# Redesigning an antibody Fv against a helix-turn-helix protein

The target is a helix-turn-helix protein from Betaproteobacteria: MLKKNIAVTVIPEAKQALEALGERLRASRIGQNLTIAQMAEKMLCAINTYRDLEAGKPTASLGNFANALWLLGQLETLKEVAPVSATLAAGRRAKRVRSGNITLSSTDLDF

The starting antibody Fv, with heavy (H:) and light (L:) chains each numbered sequentially: VH: EVQLQESGPSLVKPSQTLSLTCSVTGDSITRWIWSWIRKFPGNKLEYMGYIDNEGDTYYHPSLKSRISITRDTSKNQYYLQLNSVTTEDTATYYCARLSDGYWGQGTSVTVSS VL: DIVLTQSPATLSVTPGDSVSLSCRASQSVNQLLHWYQQKSHESPRLLIKYASILQSGIPSRFSGSGSGTDFTLSINSVETEDFGMYFCQQNYNLPYTFGGGTKLEIK

Predicted complex (target, then binder):
């Protein structure tokens, strides 16, 4: 019997974040008029491998996710994940970064 | 190890239907996209279409009125039908899991009176 | 349809020579161009994915380069088992298309 997902423990908040990430990937694909089948063919992978990315499955490969972003022209968005502090990067001045809904770290004083 | 094998007639008369079977072993056809490709005399390759894991199809526009790709998941087989053939359909026909580069051996089909 | 034009049509070489095969696309396919080898009476064999990534099990004397519209397959020190047909293939847009092939033959 194959054991699946037992080795991957994901807290509920992380699971929800992964599912939301998968939905954003789905929205990007649809916005480019691509089917799941077309994405899987571009990815050179099984079709369910791609579906798992859009479902936000915790067991989905980070490498496959990066390849999917690359195919959709969004690989550069990975630079926004786990950002380095603007204060450390800029020294005296940090540029305010505005997220979609709120600006959580944008009050750094060195603008 | 996945293996694909084409089978069907080697000779078909003009205006008839060409019917080919791809038998797949080593993996389930329900997990991948499965293609038909043909190679004409002169080594020109043409992508004919695919069937996906849900049974949905894509067909090359030049073939759309004549082609049908179907499957039988219980036999782990998928099929090509090409209606109203002419001598221009003479080719070697391949089934393929094109995504990761697994092809069948190919079957030579001649359309002739 | 995206047309892939391969040149030269035939390349006659002696084992040990190094060669380059060209594939040109009629519009950008980004890096979604793949290379196949086909020997007489055999099925096509995938060599190179995404213009430059070697398929598992393929000897390192094969390499690929390019992006957009101009692509090259290189064979460093051709061996006797390398003679045959070489095709490029794009999966950027449907219908997927293949190049017309380059025949690599012994001089």
């Amino acid at each position: 019997m194959l054991k699946k997902n037992i080795a991957v423990t994901v807290i509920p908040e992380a699971k929800q974040a992964l599912e939301a990430l998968g939905e954003r990937l789905r929205a990007s694909r649809i916005g480019q008029n691509l089917t799941i089948a077309q994405m899987a063919e571009k990815m050179l992978c099984a079709i369910n491998t791609y579906r798992d990315l859009e479902a936000g499955k915790p067991t989905a490969s980070l490498g496959n996710f990066a390849n999917a972003l690359w195919l959709l022209g969004q690989l550069e968005t990975l630079k926004e994940v786990a950002p380095v502090s603007a204060t450390l990067a800029a020294g005296r001045r940090a540029k305010r970064v505005r997220s979609g809904n709120i600006t959580l770290s944008s009050t750094d004083l060195d603008f | 190890e996945v293996q694909l094998q084409e089978s069907g007639p080697s000779l078909v008369k003009p205006s008839q239907t060409l019917s080919l079977t791809c038998s797949v072993t080593g993996d389930s056809i329900t997990r991948w996209i499965w293609s038909w490709i043909r190679k004409f005399p002169g080594n020109k390759l043409e992508y004919m279409g695919y069937i996906d894991n849900e049974g949905d199809t894509y067909y090359h526009p030049s073939l759309k009125s004549r082609i049908s790709i179907t499957r039988d998941t219980s036999k782990n087989q998928y099929y090509l039908q090409l209606n109203s053939v002419t001598t221009e359909d003479t080719a070697t026909y391949y089934c393929a899991r094109l995504s990761d580069g697994y092809w069948g051996q190919g079957t030579s089909v001649t359309v002739s009176s | 349809d995206i047309v892939l034009t391969q040149s030269p049509a035939t390349l006659s070489v002696t084992p040990g020579d190094s060669v380059s095969l060209s594939c040109r696309a009629s519009q950008s396919v980004n890096q979604l161009l793949h290379w196949y080898q086909q020997k007489s009476h055999e099925s096509p064999r995938l060599l190179i994915k995404y213009a430059s990534i070697l398929q598992s099990g393929i000897p390192s004397r094969f390499s690929g380069s390019g992006s957009g519209t101009d692509f090259t397959l290189s064979i460093n020190s051709v061996e006797t088992e390398d003679f045959g047909m070489y095709f490029c293939q794009q999966n950027y847009n449907l219908p997927y298309t293949f190049g017309g092939g380059t025949k690599l033959e012994i001089k």

Every structure and binding outcome described here is computed by a model; none has been measured.

## L:K49M + L:Y50W + L:Y96V

This step changes three light-chain residues. Framework L:Lys49 lies against target Leu44. In CDR-L2, the L:Tyr50 side chain hydrogen-bonds to the backbone of target Lys42 and Met43 and also touches Leu44 and Trp70. In CDR-L3, L:Tyr96 rests against target Glu41.

Predicted affinity is far lower, so the starting design remains the working design. The model no longer settles on a dependable binding arrangement, and no new contacts can be read. Tryptophan lacks tyrosine's hydroxyl, which may cost hydrogen bonding at position 50, but the three changes cannot be separated.

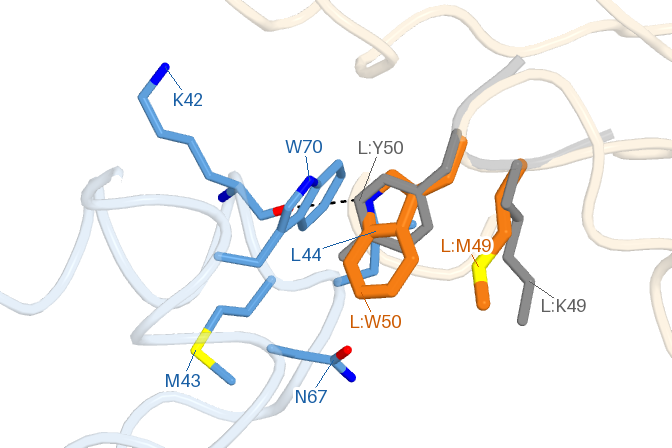
Close-up of L:Y50W and L:K49M, with old side chains gray, new ones orange, and target Lys42, Met43, Leu44, Asn67 and Trp70 blue. The close-ups each come from a single predicted structure, whose polar contacts are dashed; the text goes by what most predictions agree on, which may be fewer bonds.

## H:T30L + H:N53D

Both substitutions are in the heavy chain. H:Thr30, in CDR-H1, has no steady target contact. H:Asn53, in CDR-H2, touches target Ile47 and hydrogen-bonds to Arg51.

The pair is predicted to be beneficial, and both changes are carried forward. H:Asp53 keeps its contact with Ile47 and forms a salt bridge with Arg51, while H:Leu30 still makes no steady contact. Placing a negative charge beside a positive one is the likelier source of the gain, though H:T30L was not tested alone.

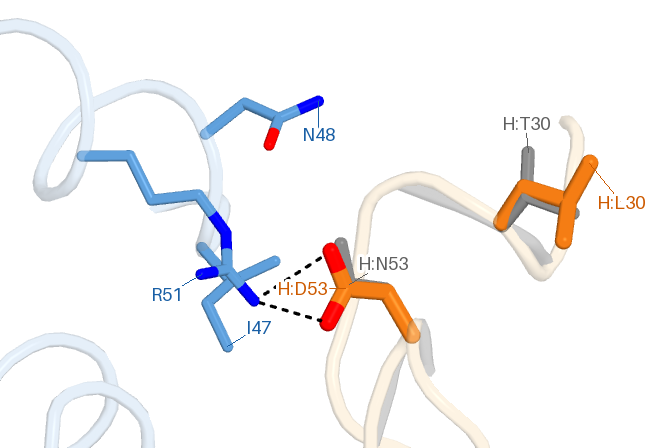
Close-up of H:N53D and H:T30L with target Ile47, Asn48 and Arg51.

## H:D53R + L:K49R

H:Asp53 now holds the salt bridge to target Arg51 and touches Ile47. L:Lys49 still lies against target Leu44, and arginine would preserve its positive charge.

The computed result is a large loss of affinity, and the working design stays as it was. No reliable arrangement emerges. At position 53, arginine would bring a positive charge towards target Arg51, so repulsion is a reasonable inference, but the contribution of L:K49R is unknown.

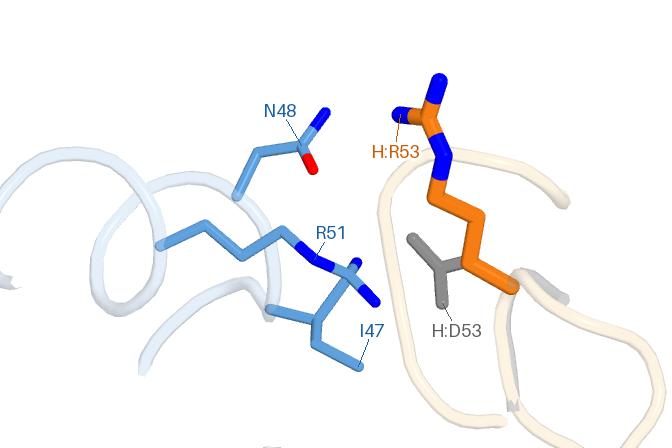
Close-up of H:D53R with target Ile47, Asn48 and Arg51.

## H:S99A + L:N30R

H:Ser99, in CDR-H3, hydrogen-bonds to target Glu41 and touches Leu44. L:Asn30, in CDR-L1, has no steady target contact.

Predicted affinity is higher, and the pair joins the working design. H:Ala99 gives up the hydrogen bond but keeps touching Leu44. The L:Arg30 side chain reaches the backbone of target Trp70 and Leu71 with hydrogen bonds and lies against Trp70. These new contacts plausibly outweigh the lost one, although the step does not show whether H:S99A helps or merely does no harm.

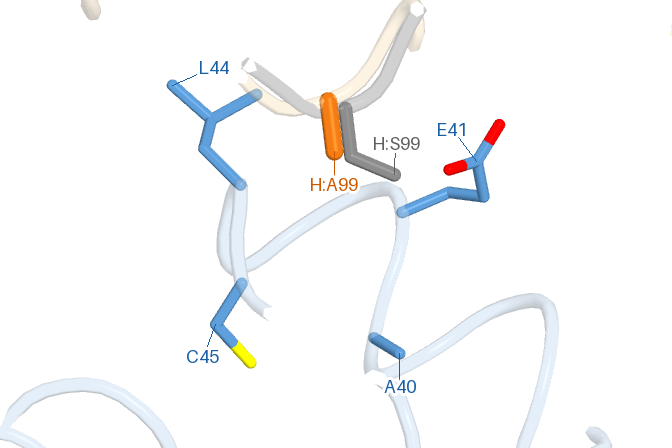
Close-up of H:S99A with target Ala40, Glu41, Leu44 and Cys45.

## L:H34K + L:Y92D

L:His34, in CDR-L1, rests against target Leu44. L:Tyr92, in CDR-L3, uses its backbone to hydrogen-bond with target Lys42, leaving its side chain without a listed role.

The pair is predicted to be neutral and is not carried forward. L:Asp92 retains the backbone hydrogen bond and adds a salt bridge with Lys42. Against that, L:Lys34 has only a marginal contact with Leu44, L:Arg30 loses its hydrogen bond to the Trp70 backbone, and L:Leu32 no longer touches Lys42. The gain in charge pairing may be offset by these losses.

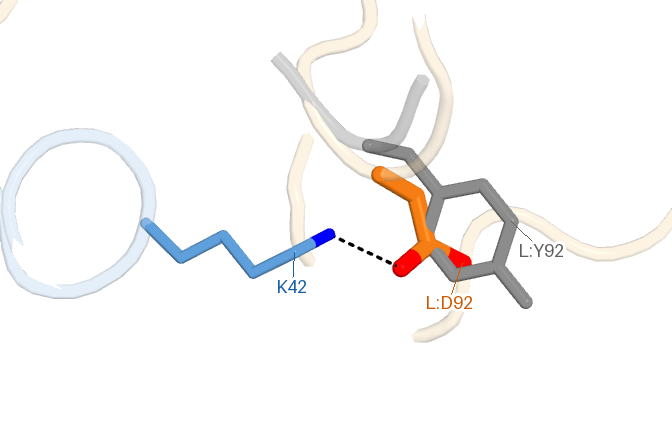
Close-up of L:Y92D with target Lys42.

## H:W32Q + L:K49E + L:N91V

H:Trp32, in CDR-H1, covers target Cys45 and Ala46. L:Lys49 lies against Leu44, and the L:Asn91 side chain in CDR-L3 hydrogen-bonds to the backbone of target Glu41.

Predicted affinity drops sharply, leaving the working design unchanged. The model finds no trustworthy placement. Valine cannot replace asparagine's side-chain hydrogen bond, and glutamine is a smaller, polar substitute for tryptophan; either could contribute, but neither is isolated.

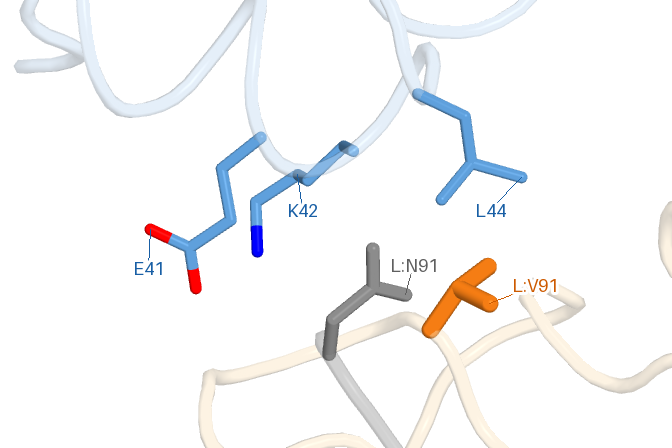
Close-up of L:N91V with target Glu41, Lys42 and Leu44.

## H:R31F + L:Q31W + L:L94T

H:Arg31, in CDR-H1, hydrogen-bonds through its backbone to the backbone of target Ile47, while its side chain sits near the like-charged Lys4. L:Gln31, in CDR-L1, touches target Trp70, and L:Leu94, in CDR-L3, touches Gln38.

This combination is predicted to be strongly deleterious and is dropped. The binding arrangement becomes unreliable, so the contacts do not say which change is responsible. The added aromatic bulk at two positions may fit poorly.

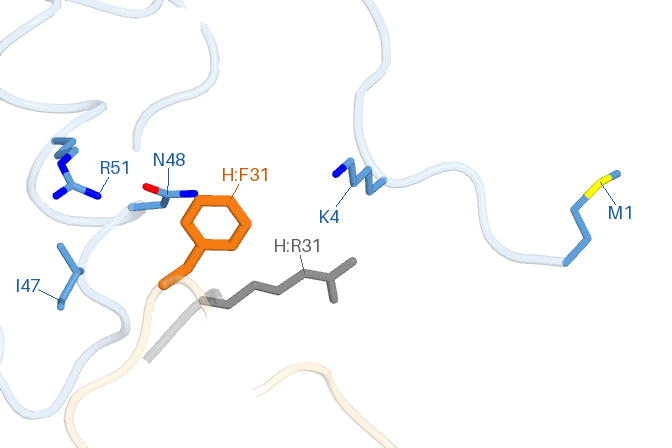
Close-up of H:R31F with target Met1, Lys4, Ile47, Asn48 and Arg51.

## H:I33T + H:D56N + L:Y92E

H:Ile33, in CDR-H1, touches target Ala37, Glu41 and Ile47. H:Asp56, in CDR-H2, has no steady contact. L:Tyr92 again offers only its backbone hydrogen bond to Lys42.

The model predicts higher affinity, and all three substitutions are carried forward. H:Thr33 keeps only Glu41, and H:Asn56 remains without contact. L:Glu92 retains the backbone bond and adds a salt bridge with Lys42. Nearby, H:Tyr50 exchanges its contact with Ala37 for a hydrogen bond to Gln38, H:Asp52 moves onto Ala37, and L:Tyr96 loses Glu41. The new charge pair is a plausible contributor, but the step does not isolate it.

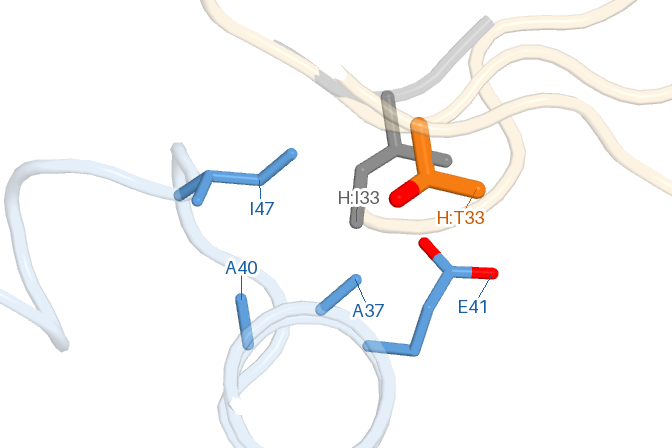
Close-up of H:I33T with target Ala37, Ala40, Glu41 and Ile47.

## H:D52N + L:R30E

H:Asp52, in CDR-H2, touches target Ala37. The L:Arg30 side chain hydrogen-bonds to the backbone of Trp70 and Leu71 and lies against both, despite sitting near the like-charged Lys42.

Predicted affinity is lower, and the working design is kept. Neither new residue makes a steady contact. The H:Tyr50 hydrogen bond to Gln38 and the L:Leu94 contact with Gln38 also disappear, while L:Tyr50 gains Trp70. Losing arginine's contacts probably matters, though H:D52N may share the blame.

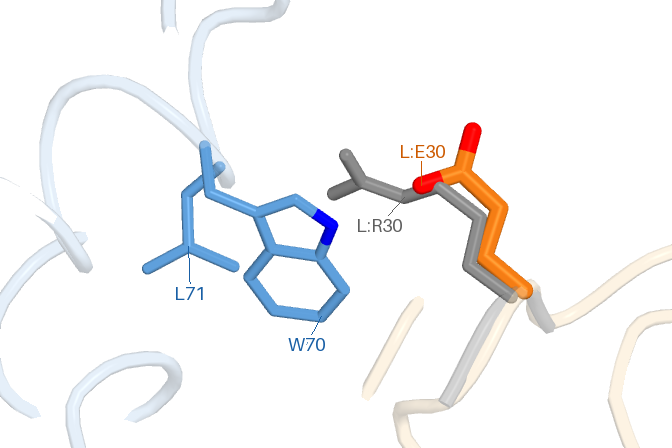
Close-up of L:R30E with target Trp70 and Leu71.

## H:R31N + H:T33I

H:Arg31 contributes its backbone hydrogen bond to Ile47, and H:Thr33 touches Glu41. The second substitution restores the starting residue.

The outcome is predicted to be neutral, so the pair is not adopted. H:Asn31 keeps the backbone bond and adds hydrogen bonds to Asn48, while H:Ile33 regains Ala37 and Ile47. H:Tyr50, however, loses its hydrogen bond to Gln38. Extra contacts do not bring a predicted gain, perhaps because of that exchange.

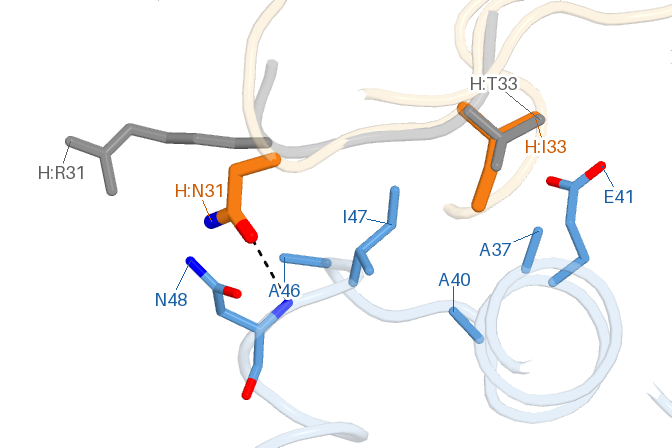
Close-up of H:R31N and H:T33I with target Ala37, Ala40, Glu41, Ala46, Ile47 and Asn48.

## H:T33I + L:R30N + L:Q31H

H:Thr33 touches Glu41, L:Arg30 holds the Trp70 and Leu71 backbone, and L:Gln31 lies against Trp70.

This trio is predicted to be deleterious, and the working design stands. H:Ile33 recovers its wider contacts and L:His31 still touches Trp70, but L:Asn30 reaches nothing steadily. The L:Asn91 backbone hydrogen bond to Lys42 is lost as well. Since H:T33I was also present in the preceding neutral pair, suspicion falls more on the light chain, particularly the loss of arginine's longer, charged side chain.

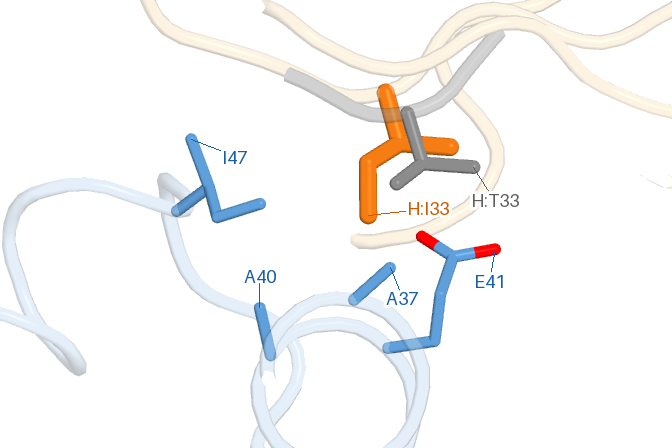
Close-up of H:T33I with target Ala37, Ala40, Glu41 and Ile47.

## H:T33W + L:L32F + L:L94W

H:Thr33 touches Glu41, L:Leu32 in CDR-L1 touches Lys42 and Leu71, and L:Leu94 touches Gln38.

Predicted affinity falls by a large margin, so nothing is carried forward. H:Trp33 reaches Ala40, Glu41 and Leu44, and L:Phe32 adds Trp70, but L:Trp94 finds no steady partner. The whole binding arrangement shifts, weakening the hold of L:Arg30 on Leu71. Excess size is a likely cause, without pointing to one substitution.

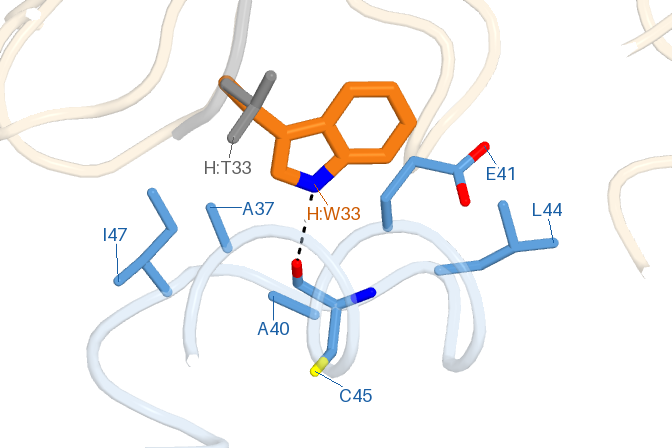
Close-up of H:T33W with target Ala37, Ala40, Glu41, Leu44, Cys45 and Ile47.

## H:R31T + H:S35K

H:Arg31 again supplies a backbone hydrogen bond to Ile47. H:Ser35, also in CDR-H1, has only a marginal contact with Glu41.

The model sees essentially no change, and the pair is left out. H:Thr31 preserves the backbone bond. H:Lys35 forms a salt bridge with Glu41, and L:Tyr96 regains contact there, but H:Tyr50 loses its hydrogen bond to Gln38. The new charge pair may simply be balanced by that loss.

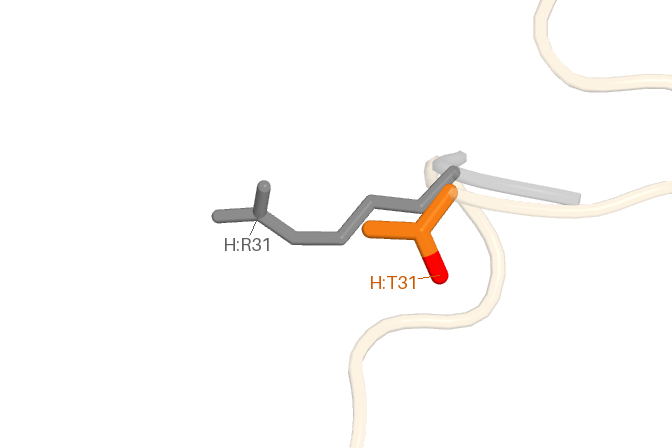
Close-up of H:R31T, with no target residue close enough to be drawn.

## H:T33M + L:Q31F + L:H34M

H:Thr33 touches Glu41, L:Gln31 touches Trp70, and L:His34 touches Leu44.

Predicted affinity is lower, and the substitutions are set aside. H:Met33 adds Ala37 and Gln38, while L:Phe31 and L:Met34 keep their predecessors' partners. Yet the L:Asn91 side chain loses its hydrogen bond to the Glu41 backbone, a plausible cost that added nonpolar contact does not repay.

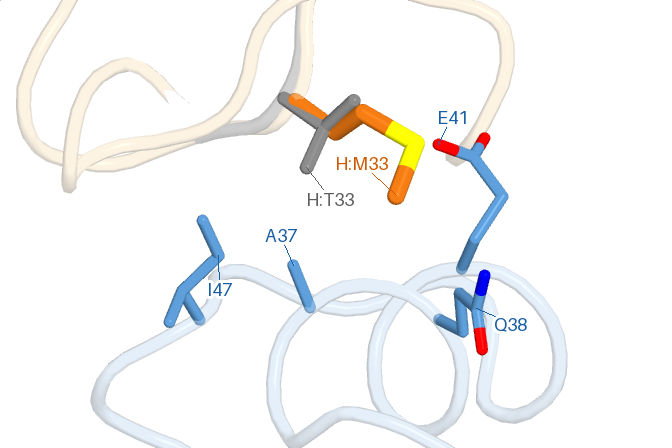
Close-up of H:T33M with target Ala37, Gln38, Glu41 and Ile47.

## H:W32F + L:L32M

H:Trp32 covers Cys45 and Ala46; L:Leu32 touches Lys42 and Leu71.

This pair is predicted to be deleterious and is not carried forward. H:Phe32 keeps both partners, and L:Met32 even adds Trp70, but L:His34 loses Leu44. Phenylalanine's smaller aromatic surface may contribute; the contact list alone does not settle it.

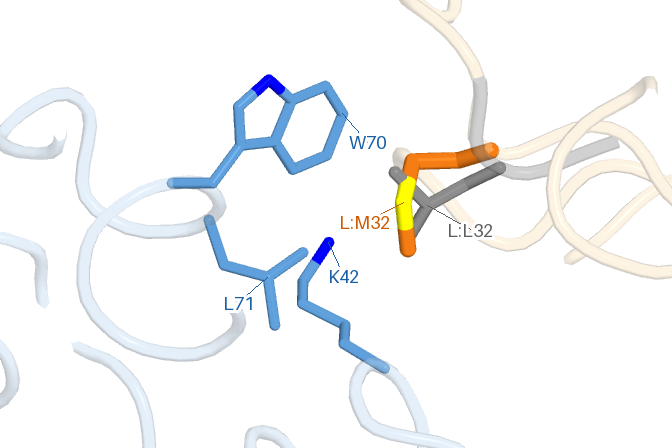
Close-up of L:L32M with target Lys42, Trp70 and Leu71.

## The final design

The best design is the one reached with H:I33T + H:D56N + L:Y92E, which also retains H:T30L, H:N53D, H:S99A and L:N30R. Its predicted affinity is far higher than that of the start: VH: EVQLQESGPSLVKPSQTLSLTCSVTGDSILRWTWSWIRKFPGNKLEYMGYIDDEGNTYYHPSLKSRISITRDTSKNQYYLQLNSVTTEDTATYYCARLADGYWGQGTSVTVSS VL: DIVLTQSPATLSVTPGDSVSLSCRASQSVRQLLHWYQQKSHESPRLLIKYASILQSGIPSRFSGSGSGTDFTLSINSVETEDFGMYFCQQNENLPYTFGGGTKLEIK

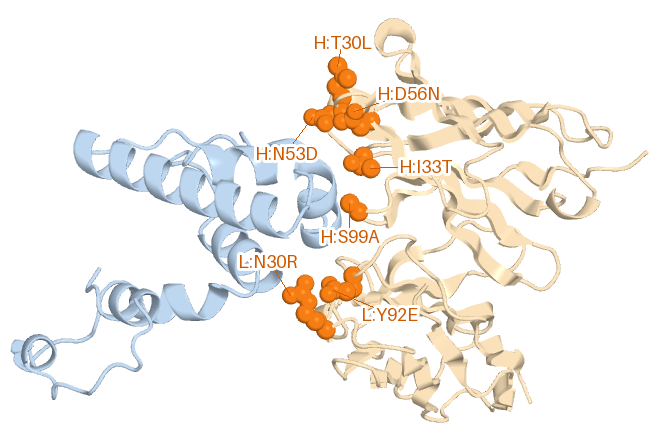
The whole final complex, with the target pale blue, the binder pale orange, and side chains that differ from the start shown as orange spheres.

## What this target wants from a binder

The predictions favor matching charge at two places: an acid at H:53 facing target Arg51, and an acid at L:92 facing Lys42. Glutamate at L:92 appears in a winning combination and aspartate in a neutral one, so the preference for glutamate is tentative. Arginine at H:53 is best avoided.

At L:30, a long side chain able to hydrogen-bond with the Trp70 and Leu71 backbone is favored; both steps that remove arginine lose predicted affinity, though other changes accompany them. L:Tyr50 and L:Asn91 offer similar polar links to the Lys42–Met43 and Glu41 backbones, and are sensible to keep.

Around Cys45 and Ala46, the large aromatic H:Trp32 is the safest choice. Small alanine suffices at H:99 beside Leu44. L:Lys49, L:Leu32 and L:Leu94 are also best left alone, since every combination altering them fares worse, but none of them was tested singly.

H:31 tolerates asparagine or threonine in neutral pairs, consistent with its backbone making the key bond. At H:33, small threonine serves well and isoleucine may be acceptable, while combinations with methionine or tryptophan fare worse. The broader caution is against adding bulk for its own sake: several substitutions gain contacts without gaining predicted affinity.